Mutations in a nanobody modelled against a DUF2203 protein

The target is a DUF2203 domain-containing protein from a Candidatus Woesearchaeota archaeon.

Target sequence: MMSKKYFTVEGAQKQLHKIKKSLSKLQNLKKAIGDITSVMIDPEEIEYEEFAETSTKLSKDFHKLYYEFYKELEKLEETRCLLKDLEQGMVDFYCKFENRDVLLCWKFGEERVKVWHETDSGFAGRKPIIDLEQ

Starting nanobody, numbered sequentially like the target: QVKLEESGGGLVQAGRSLRLSCAASEHTYGHPIMGWFRQAPGKERESVAVIDVLIDITSYADSVKGRFTISRDNAKKTLYLQMNSLKPEDTAVYYCAARGYSADTFDSWGQGTQVTVSS

Here is the predicted structure of the unmutated complex.
């Protein structure tokens, strides 16, 4: 299995420093890519040679940033977290509870992993991790 | 793999519009490349529209550019295909599909939904 990794709360905590770093880079790269893709060039307002040069440079910058985004996403995947929302910086971690799968949940800005939810309930169904200790 | 389920197909007059939906079993970024494909009788399946749901970049087949719009509802984990100005040649079974960044081919597919455009 691509391989579900089951975490303890402490195991997930150990990954947060890497996850925070990767999420920050991914958000910055997404913004930079968005800035490039929003550039509008009117070919009637500039000479063809200038249009060709600008378009080529934008394409090269786009591919460089997209490659960096893919590399950083690979690093995030190495932590074995599940990226749920890049904009909000939300990740989950599989955890076993009473022989079933549950999800530990963390959001960018939170100091620690402190909530969980059922696999079918999402963010709205978050519950405190003390529930798992029984 | 992600489980995908299409809906919204049907019979529609040429010139009219139709919107297809694709529900995903969960919102995962392990399959950030999502798309719509179609297959007409006796023809090979072809790409219609593709979106990278993490960075919101889209691409379209030339035959549908300007008429079809791919989009995603962030809250509902739902992929859409808005099909405007439909033509009889758009008649096909439409499939929702997904893949990861490192995959060369789409590995998650829906069951398909029939779209029939009458003149």
């Amino acid at each position: 299995m691509m391989s579900k990794k089951y975490f303890t709360v402490e195991g997930a905590q150990k990954q947060l420093h890497k996850i925070k770093k990767s999420l920050s880079k991914l958000q910055n790269l997404k913004k930079a890519i968005g800035d490039i893709t929003s550039v509008m060039i009117d070919p009637e307002e500039i000479e063809y040679e200038e249009f060709a040069e600008t378009s080529t440079k934008l394409s090269k910058d786009f591919h460089k940033l997209y490659y960096e985004f893919y590399k950083e996403l690979e690093k995030l995947e190495e932590t074995r977290c599940l990226l749920k929302d890049l904009e909000q910086g939300m990740v989950d971690f599989y955890c076993k509870f009473e022989n079933r799968d549950v999800l530990l949940c963390w959001k960018f800005g939170e100091e620690r992993v402190k909530v969980w939810h059922e696999t079918d309930s999402g963010f709205a169904g978050r519950k405190p991790i003390i529930d798992l200790e029984q | 793999q992600v489980k995908l389920e299409e809906s919204g197909g049907g019979l529609v007059q040429a010139g009219r519009s139709l919107r297809l939906s694709c529900a995903a079993s969960e919102h995962t970024y392990g399959h950030p490349i999502m798309g719509w494909f179609r297959q007409a009788p006796g023809k090979e399946r072809e790409s219609v529209a593709v979106i990278d749901v993490l960075i919101d970049i889209t691409s379209y087949a030339d035959s549908v550019k300007g008429r079809f719009t791919i989009s995603r509802d962030n809250a509902k984990k739902t992929l859409y295909l808005q099909m405007n100005s439909l033509k009889p040649e758009d008649t096909a079974v439409y499939y929702c599909a997904a893949r990861g960044y490192s995959a060369d081919t789409f590995d998650s597919w829906g069951q398909g939904t029939q779209v029939t455009v009458s003149s």

All structures here, and all verdicts on whether a mutation strengthens, weakens or preserves binding, are computed rather than measured.

In a word, the prediction for Ser102→Val is worse, and by a wide margin. In the starting nanobody, which serves as the first reference, this CDR3 serine lies against the target's helical Tyr70. With valine, the nanobody cannot be placed reliably on the target. A branched side chain may be too bulky here, or the hydroxyl may be missed.

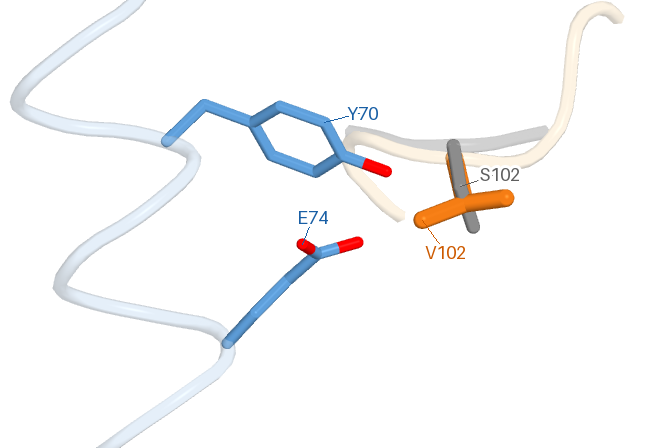
Ser102→Val laid onto the reference pose near target Tyr70 and Glu74, with the old side chain gray, the new one orange and target residues blue. The close-ups each come from a single predicted structure, whose polar contacts are dashed; the text counts only contacts that most of the models share.

The Ile57→Ser variant is expected to bind far less tightly than the reference. The CDR2 isoleucine rests against Thr37 and Phe62 of the target, whereas the serine variant finds no dependable binding position. A small polar side chain presumably leaves this largely nonpolar patch uncovered.

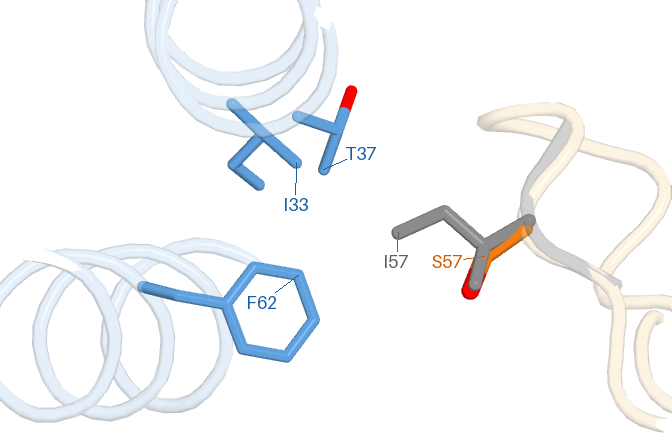
Ile57→Ser laid onto the reference pose, with target Ile33, Thr37 and Phe62.

Introduced into the reference, Tyr29→Ile severely impairs predicted binding. The CDR1 tyrosine lies along a target strand at Leu83, Lys84 and Asp85, and no credible complex emerges with isoleucine. Its shorter side chain, branched next to the backbone, may lack the reach or shape for this surface.

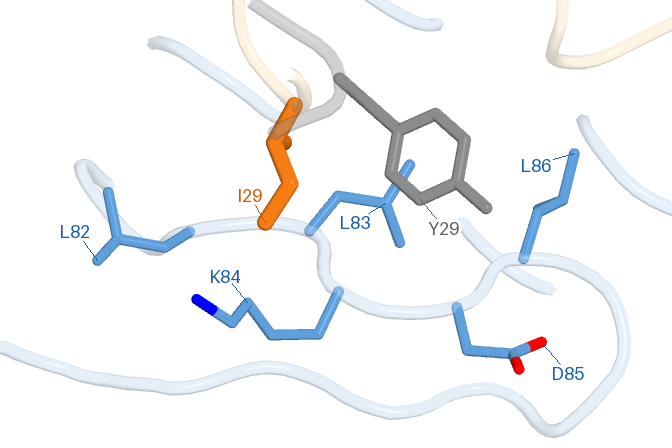
Tyr29→Ile laid onto the reference pose, with target residues Leu82 through Leu86.

His31→Asn in CDR1 has an essentially neutral influence on computed binding. Neither residue touches the target consistently, so exchanging one polar side chain for another probably leaves little to gain or lose. The mutation is not kept.

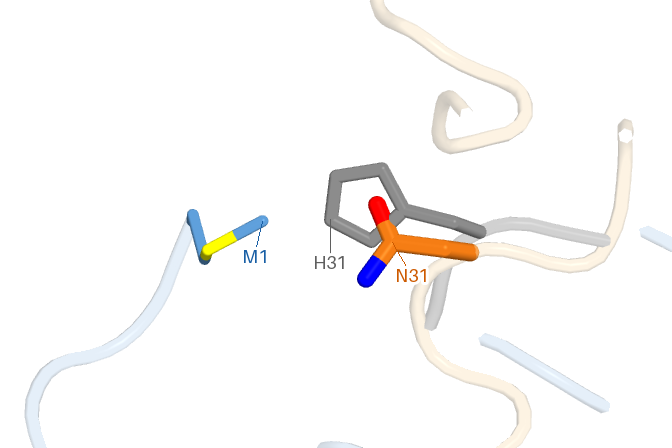
His31→Asn, shown with target Met1.

Judged against the reference, Ile55→Leu confers improved predicted binding. Both isomers sit in CDR2 against the target's helical Lys30, Ile33, Tyr66 and Phe69, while the nanobody's Ile57 loses touch with target Thr37. Since position 55 keeps the same partners, the gain may come from shape: leucine branches one carbon farther from the backbone and could fit these hydrocarbon surfaces more comfortably. This design becomes the reference.

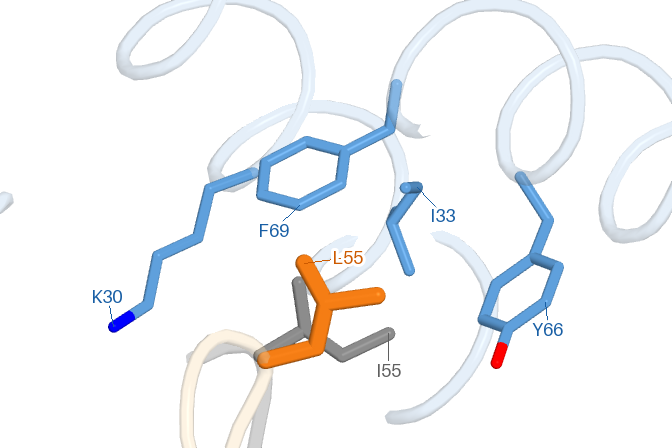
Ile55→Leu among target Lys30, Ile33, Tyr66 and Phe69.

Leu55→Met can be summed up in one word: worse, according to the prediction. Methionine meets the same target residues as leucine, Lys30, Ile33, Tyr66 and Phe69, so the contacts alone do not explain the decline. Its flexible, unbranched chain may fill the space less snugly and cost more to hold still.

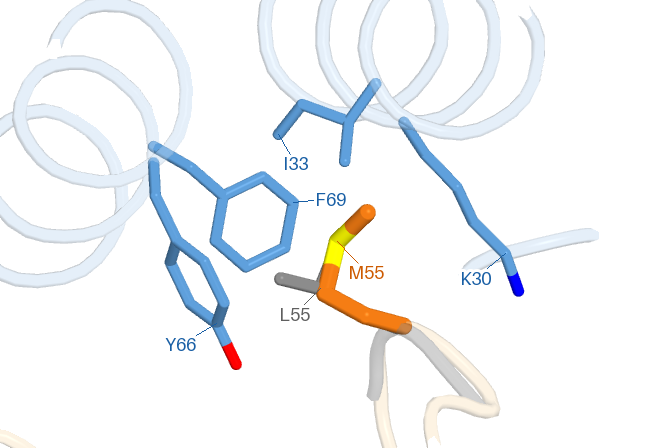
Leu55→Met among target Lys30, Ile33, Tyr66 and Phe69.

The nanobody's Ile33→Arg variant should, by calculation, bind about as well as the reference. Either residue at this CDR1 position only grazes target Tyr66. Elsewhere, the nanobody's Pro32 and Asp52 gain packing and a hydrogen bond, respectively, with target Tyr70. Its Tyr101 forms a hydrogen bond to target Glu77 but leaves Tyr66 and Phe69, and its Tyr29 leaves target Leu82. These changes may cancel, and the reference stands.

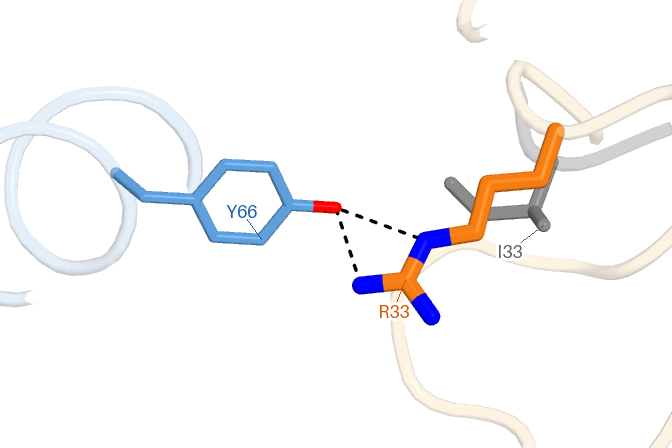
The nanobody's Ile33→Arg, shown with target Tyr66.

Swapped into the reference, His27→Gln leaves predicted binding much as it is. In this complex the CDR1 histidine forms a hydrogen bond to the backbone of target Leu83 and leans on Lys84, while glutamine merely brushes both. The histidine's contacts therefore seem to contribute little.

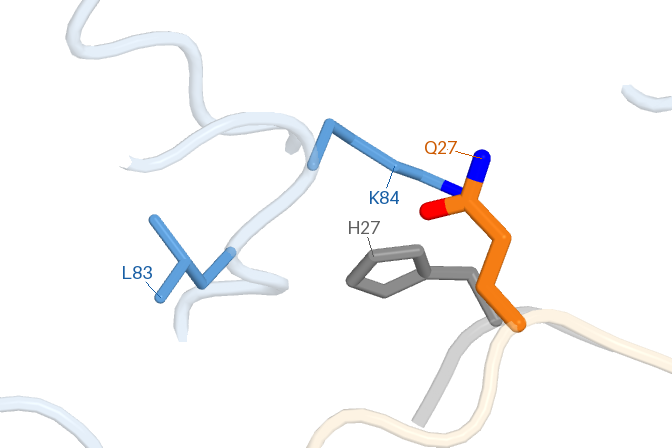
His27→Gln beside target Leu83 and Lys84.

His27→Trp, at the same CDR1 position, is also neutral for modelled binding. Tryptophan gives up the backbone hydrogen bond and the contact with target Lys84, making only glancing contact with Leu83. A large ring apparently gains nothing where it has so little surface to bury. Histidine stays.

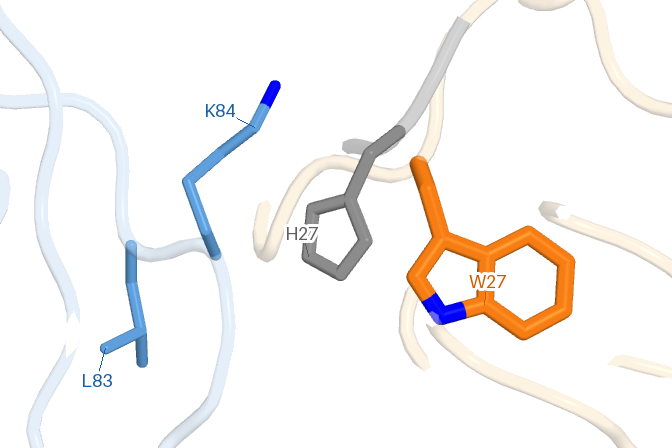
His27→Trp beside target Leu83 and Lys84.

Compared with the reference, which now carries Leu55, Ile57→Ser confers diminished predicted binding. Isoleucine here rests against target Phe62, and serine makes no lasting contact. The penalty is milder than in the starting nanobody, but again suggests that this aromatic ring needs a nonpolar partner.

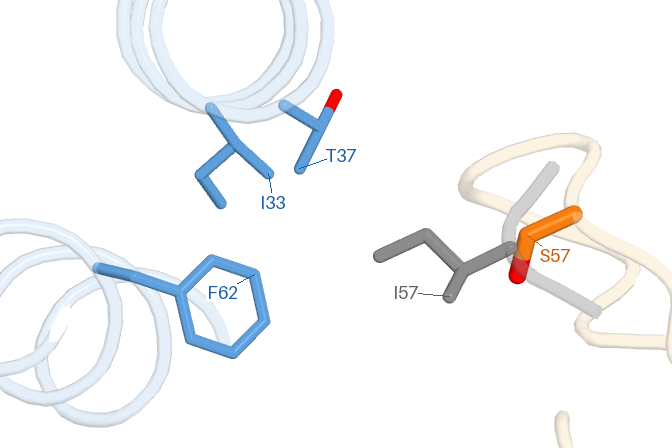
Ile57→Ser, shown with target Ile33, Thr37 and Phe62.

The short verdict on Asp56→Trp is a far worse prediction. The CDR2 aspartate forms a salt bridge with target Lys30, and with tryptophan the nanobody has no well-defined placement. The mutation removes the negative charge and adds a bulky ring, either of which could be responsible.

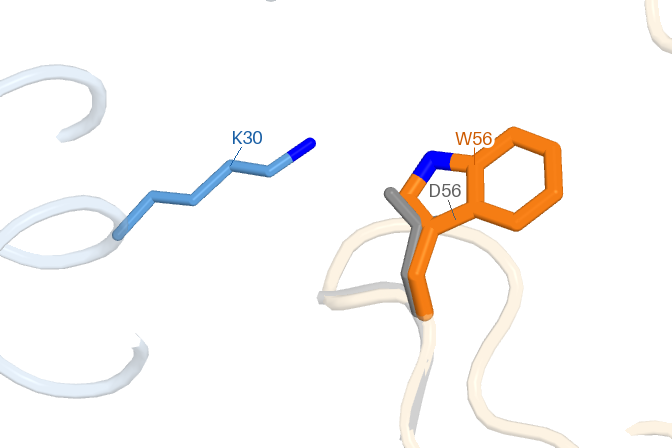
Asp56→Trp laid onto the reference pose, with target Lys30.

The Leu54→Val variant is expected to bind much more weakly than the reference. Both residues in CDR2 make a backbone hydrogen bond to target Lys30 and touch Phe69, but the shorter valine does not reach Leu73. The nanobody's His27 gains a hydrogen bond to target Tyr94. These modest changes hardly account for so large a drop; branching next to the backbone may also suit the loop poorly.

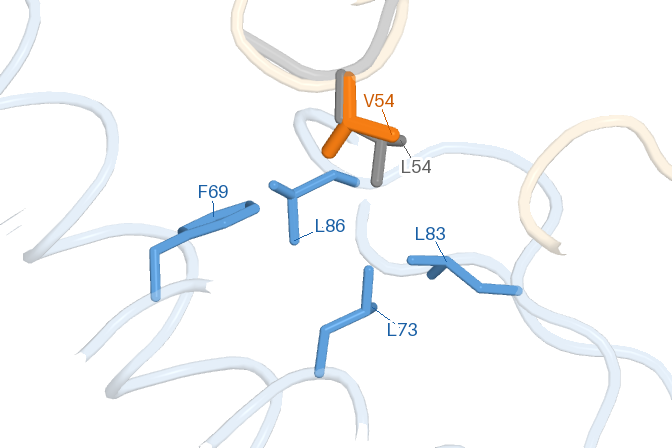
Leu54→Val, shown with target Phe69, Leu73, Leu83 and Leu86.

Placed in the reference, Tyr29→Met does not appreciably alter computed binding. Here the tyrosine contacts target Leu73, Glu77, Leu82 and Leu83, and forms a hydrogen bond to the backbone of Cys81. Methionine loses that bond and Leu82, keeps the others and adds Leu76. Taken with the isoleucine result in the starting nanobody, this suggests that length and nonpolar surface matter more than the ring or hydroxyl. Tyrosine is retained.

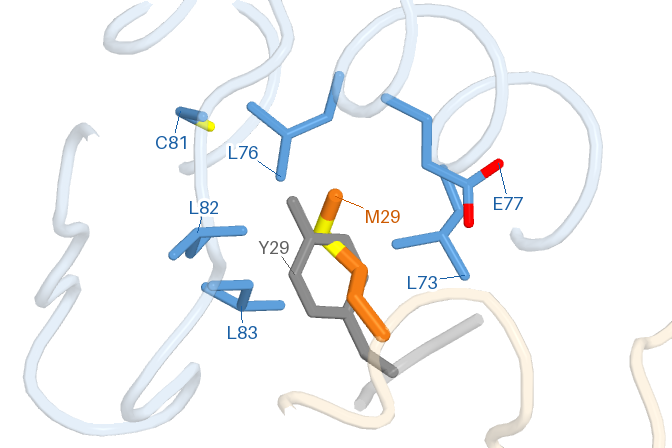
Tyr29→Met among target Leu73, Leu76, Glu77, Cys81, Leu82 and Leu83.

Gly100→Arg in CDR3 favors predicted binding. Glycine has no regular contact with the target, and arginine only skims Met1. The nanobody's Pro32 now lies against target Tyr70, to which Asp52 gains a hydrogen bond, while its Tyr29, Leu54 and Tyr101 lose target Leu82, Leu73 and Phe69, respectively. The same Tyr70 contacts appear with Ile33→Arg without net benefit, so the contacts do not clearly explain the gain. Replacing a flexible glycine may steady the loop. This design, carrying Ile55→Leu/Gly100→Arg, becomes the reference.

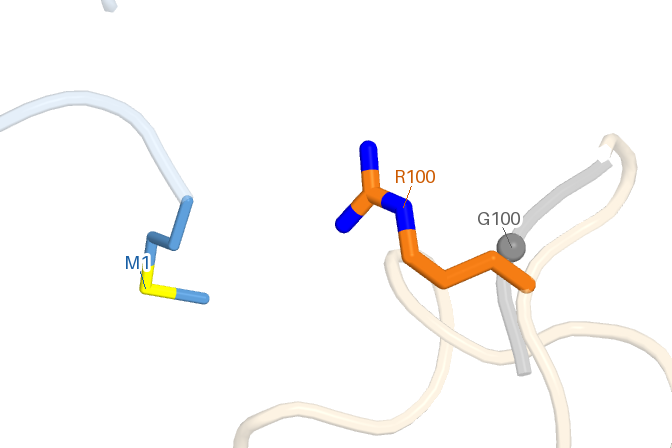
Gly100→Arg, shown with target Met1.

Relative to this reference, Leu55→Thr confers weaker modelled binding. Threonine keeps target Tyr66 and Phe69 but loses Lys30 and Ile33. The nanobody's Ile57 picks up target Ile33, and its Asp52 settles against target Tyr70, apparently without making up the loss. A short, partly polar residue seems unable to span the site as leucine does.

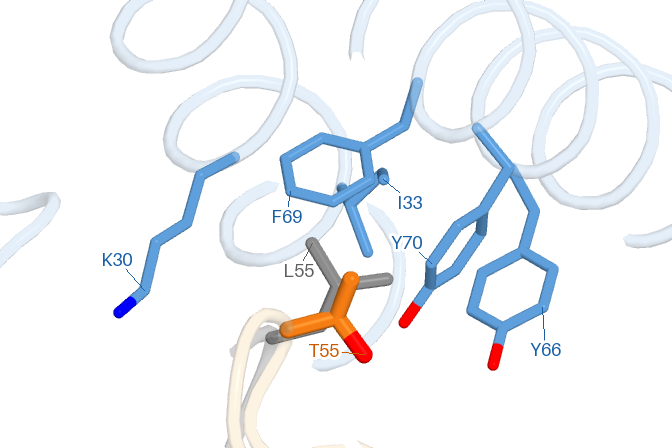
Leu55→Thr among target Lys30, Ile33, Tyr66, Phe69 and Tyr70.

For Asp52→Glu, the one-word prediction is worse. The CDR2 aspartate forms a hydrogen bond to target Tyr70; glutamate keeps it and also bonds to and lies against Tyr66. The nanobody's Leu54 and Leu55 gain target Leu73 and Tyr70, respectively. Added contacts thus give no guide to this outcome. The longer side chain may introduce strain or bury its charge less favorably.

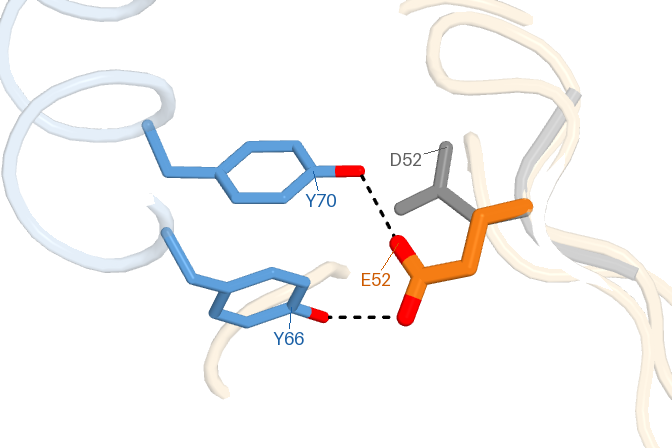
Asp52→Glu, shown with target Tyr66 and Tyr70.

The Ile57→Arg variant is predicted to bind far less tightly than the reference. Arginine abandons target Phe62 for hydrogen bonds to Thr37 and the backbone of Gly34, and the nanobody shifts on the target. As with serine, polar chemistry appears a poor substitute for hydrophobic contact here.

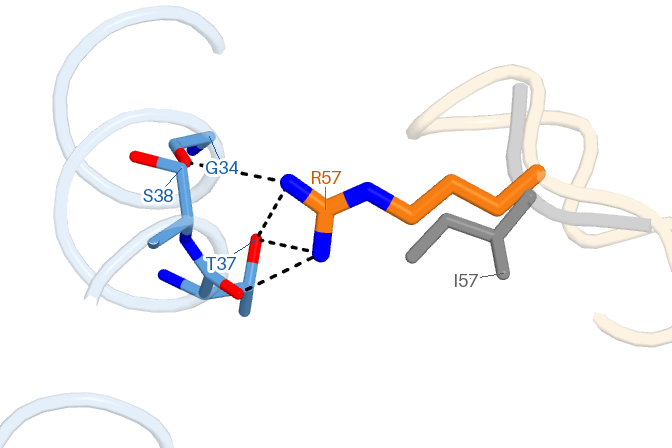
Ile57→Arg with the previous nanobody laid onto the new pose, showing target Gly34, Thr37 and Ser38.

Introduced into the Arg100-bearing reference, His27→Trp makes no real difference to predicted binding. Neither residue now contacts the target consistently, which supports a peripheral role for this position. The mutation is not kept.

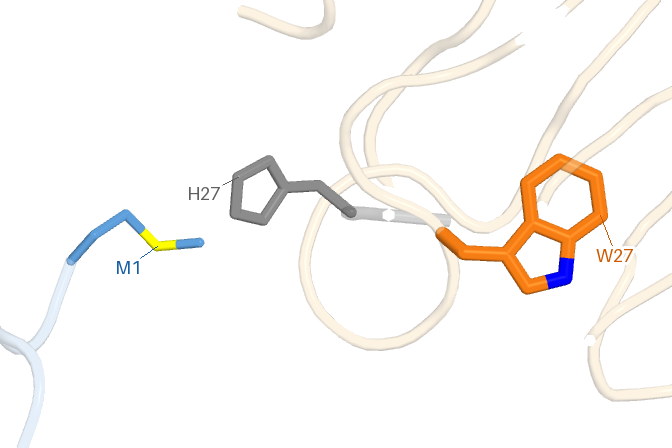
His27→Trp, shown with target Met1.

The best design overall is Ile55→Leu/Gly100→Arg. Its predicted binding is far better than that of the starting nanobody, although the modelled interface carries only moderate confidence.

Final nanobody: QVKLEESGGGLVQAGRSLRLSCAASEHTYGHPIMGWFRQAPGKERESVAVIDVLLDITSYADSVKGRFTISRDNAKKTLYLQMNSLKPEDTAVYYCAARRYSADTFDSWGQGTQVTVSS

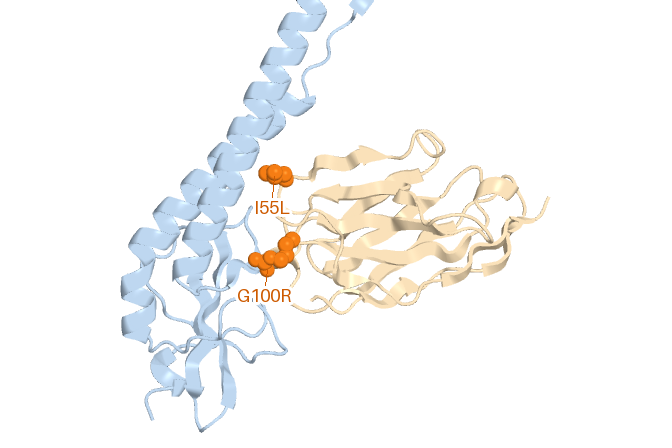
The whole final complex, with the target pale blue, the nanobody pale orange and the side chains that differ from the start as orange spheres.

Against this target, the predictions favor a CDR2 that presents well-fitted aliphatic side chains to the helices. Leucine at 54 meets target Phe69 and Tyr70, with a backbone hydrogen bond to Lys30. Leucine at 55 spans target Lys30, Ile33, Tyr66 and Phe69, and isoleucine at 57 covers Phe62. Short acidic residues complete the loop: Asp52 bonds to target Tyr70, and Asp56 pairs with Lys30 despite the like charge of nearby target Glu87.

The nanobody's Pro32 and Tyr101 also gather around target Tyr70. Beside the target strand at Leu83 and Lys84, the predictions favor a long side chain at 29, either tyrosine or methionine. In CDR3 they prefer arginine to glycine at 100 and serine to valine at 102, while nanobody positions 27, 31 and 33 tolerate the replacements tried. They disfavor side chains branched next to the backbone at 29, 54, 55 and 102, methionine at 55, glutamate at 52, tryptophan in place of the salt bridge at 56, and polar or charged residues at 57.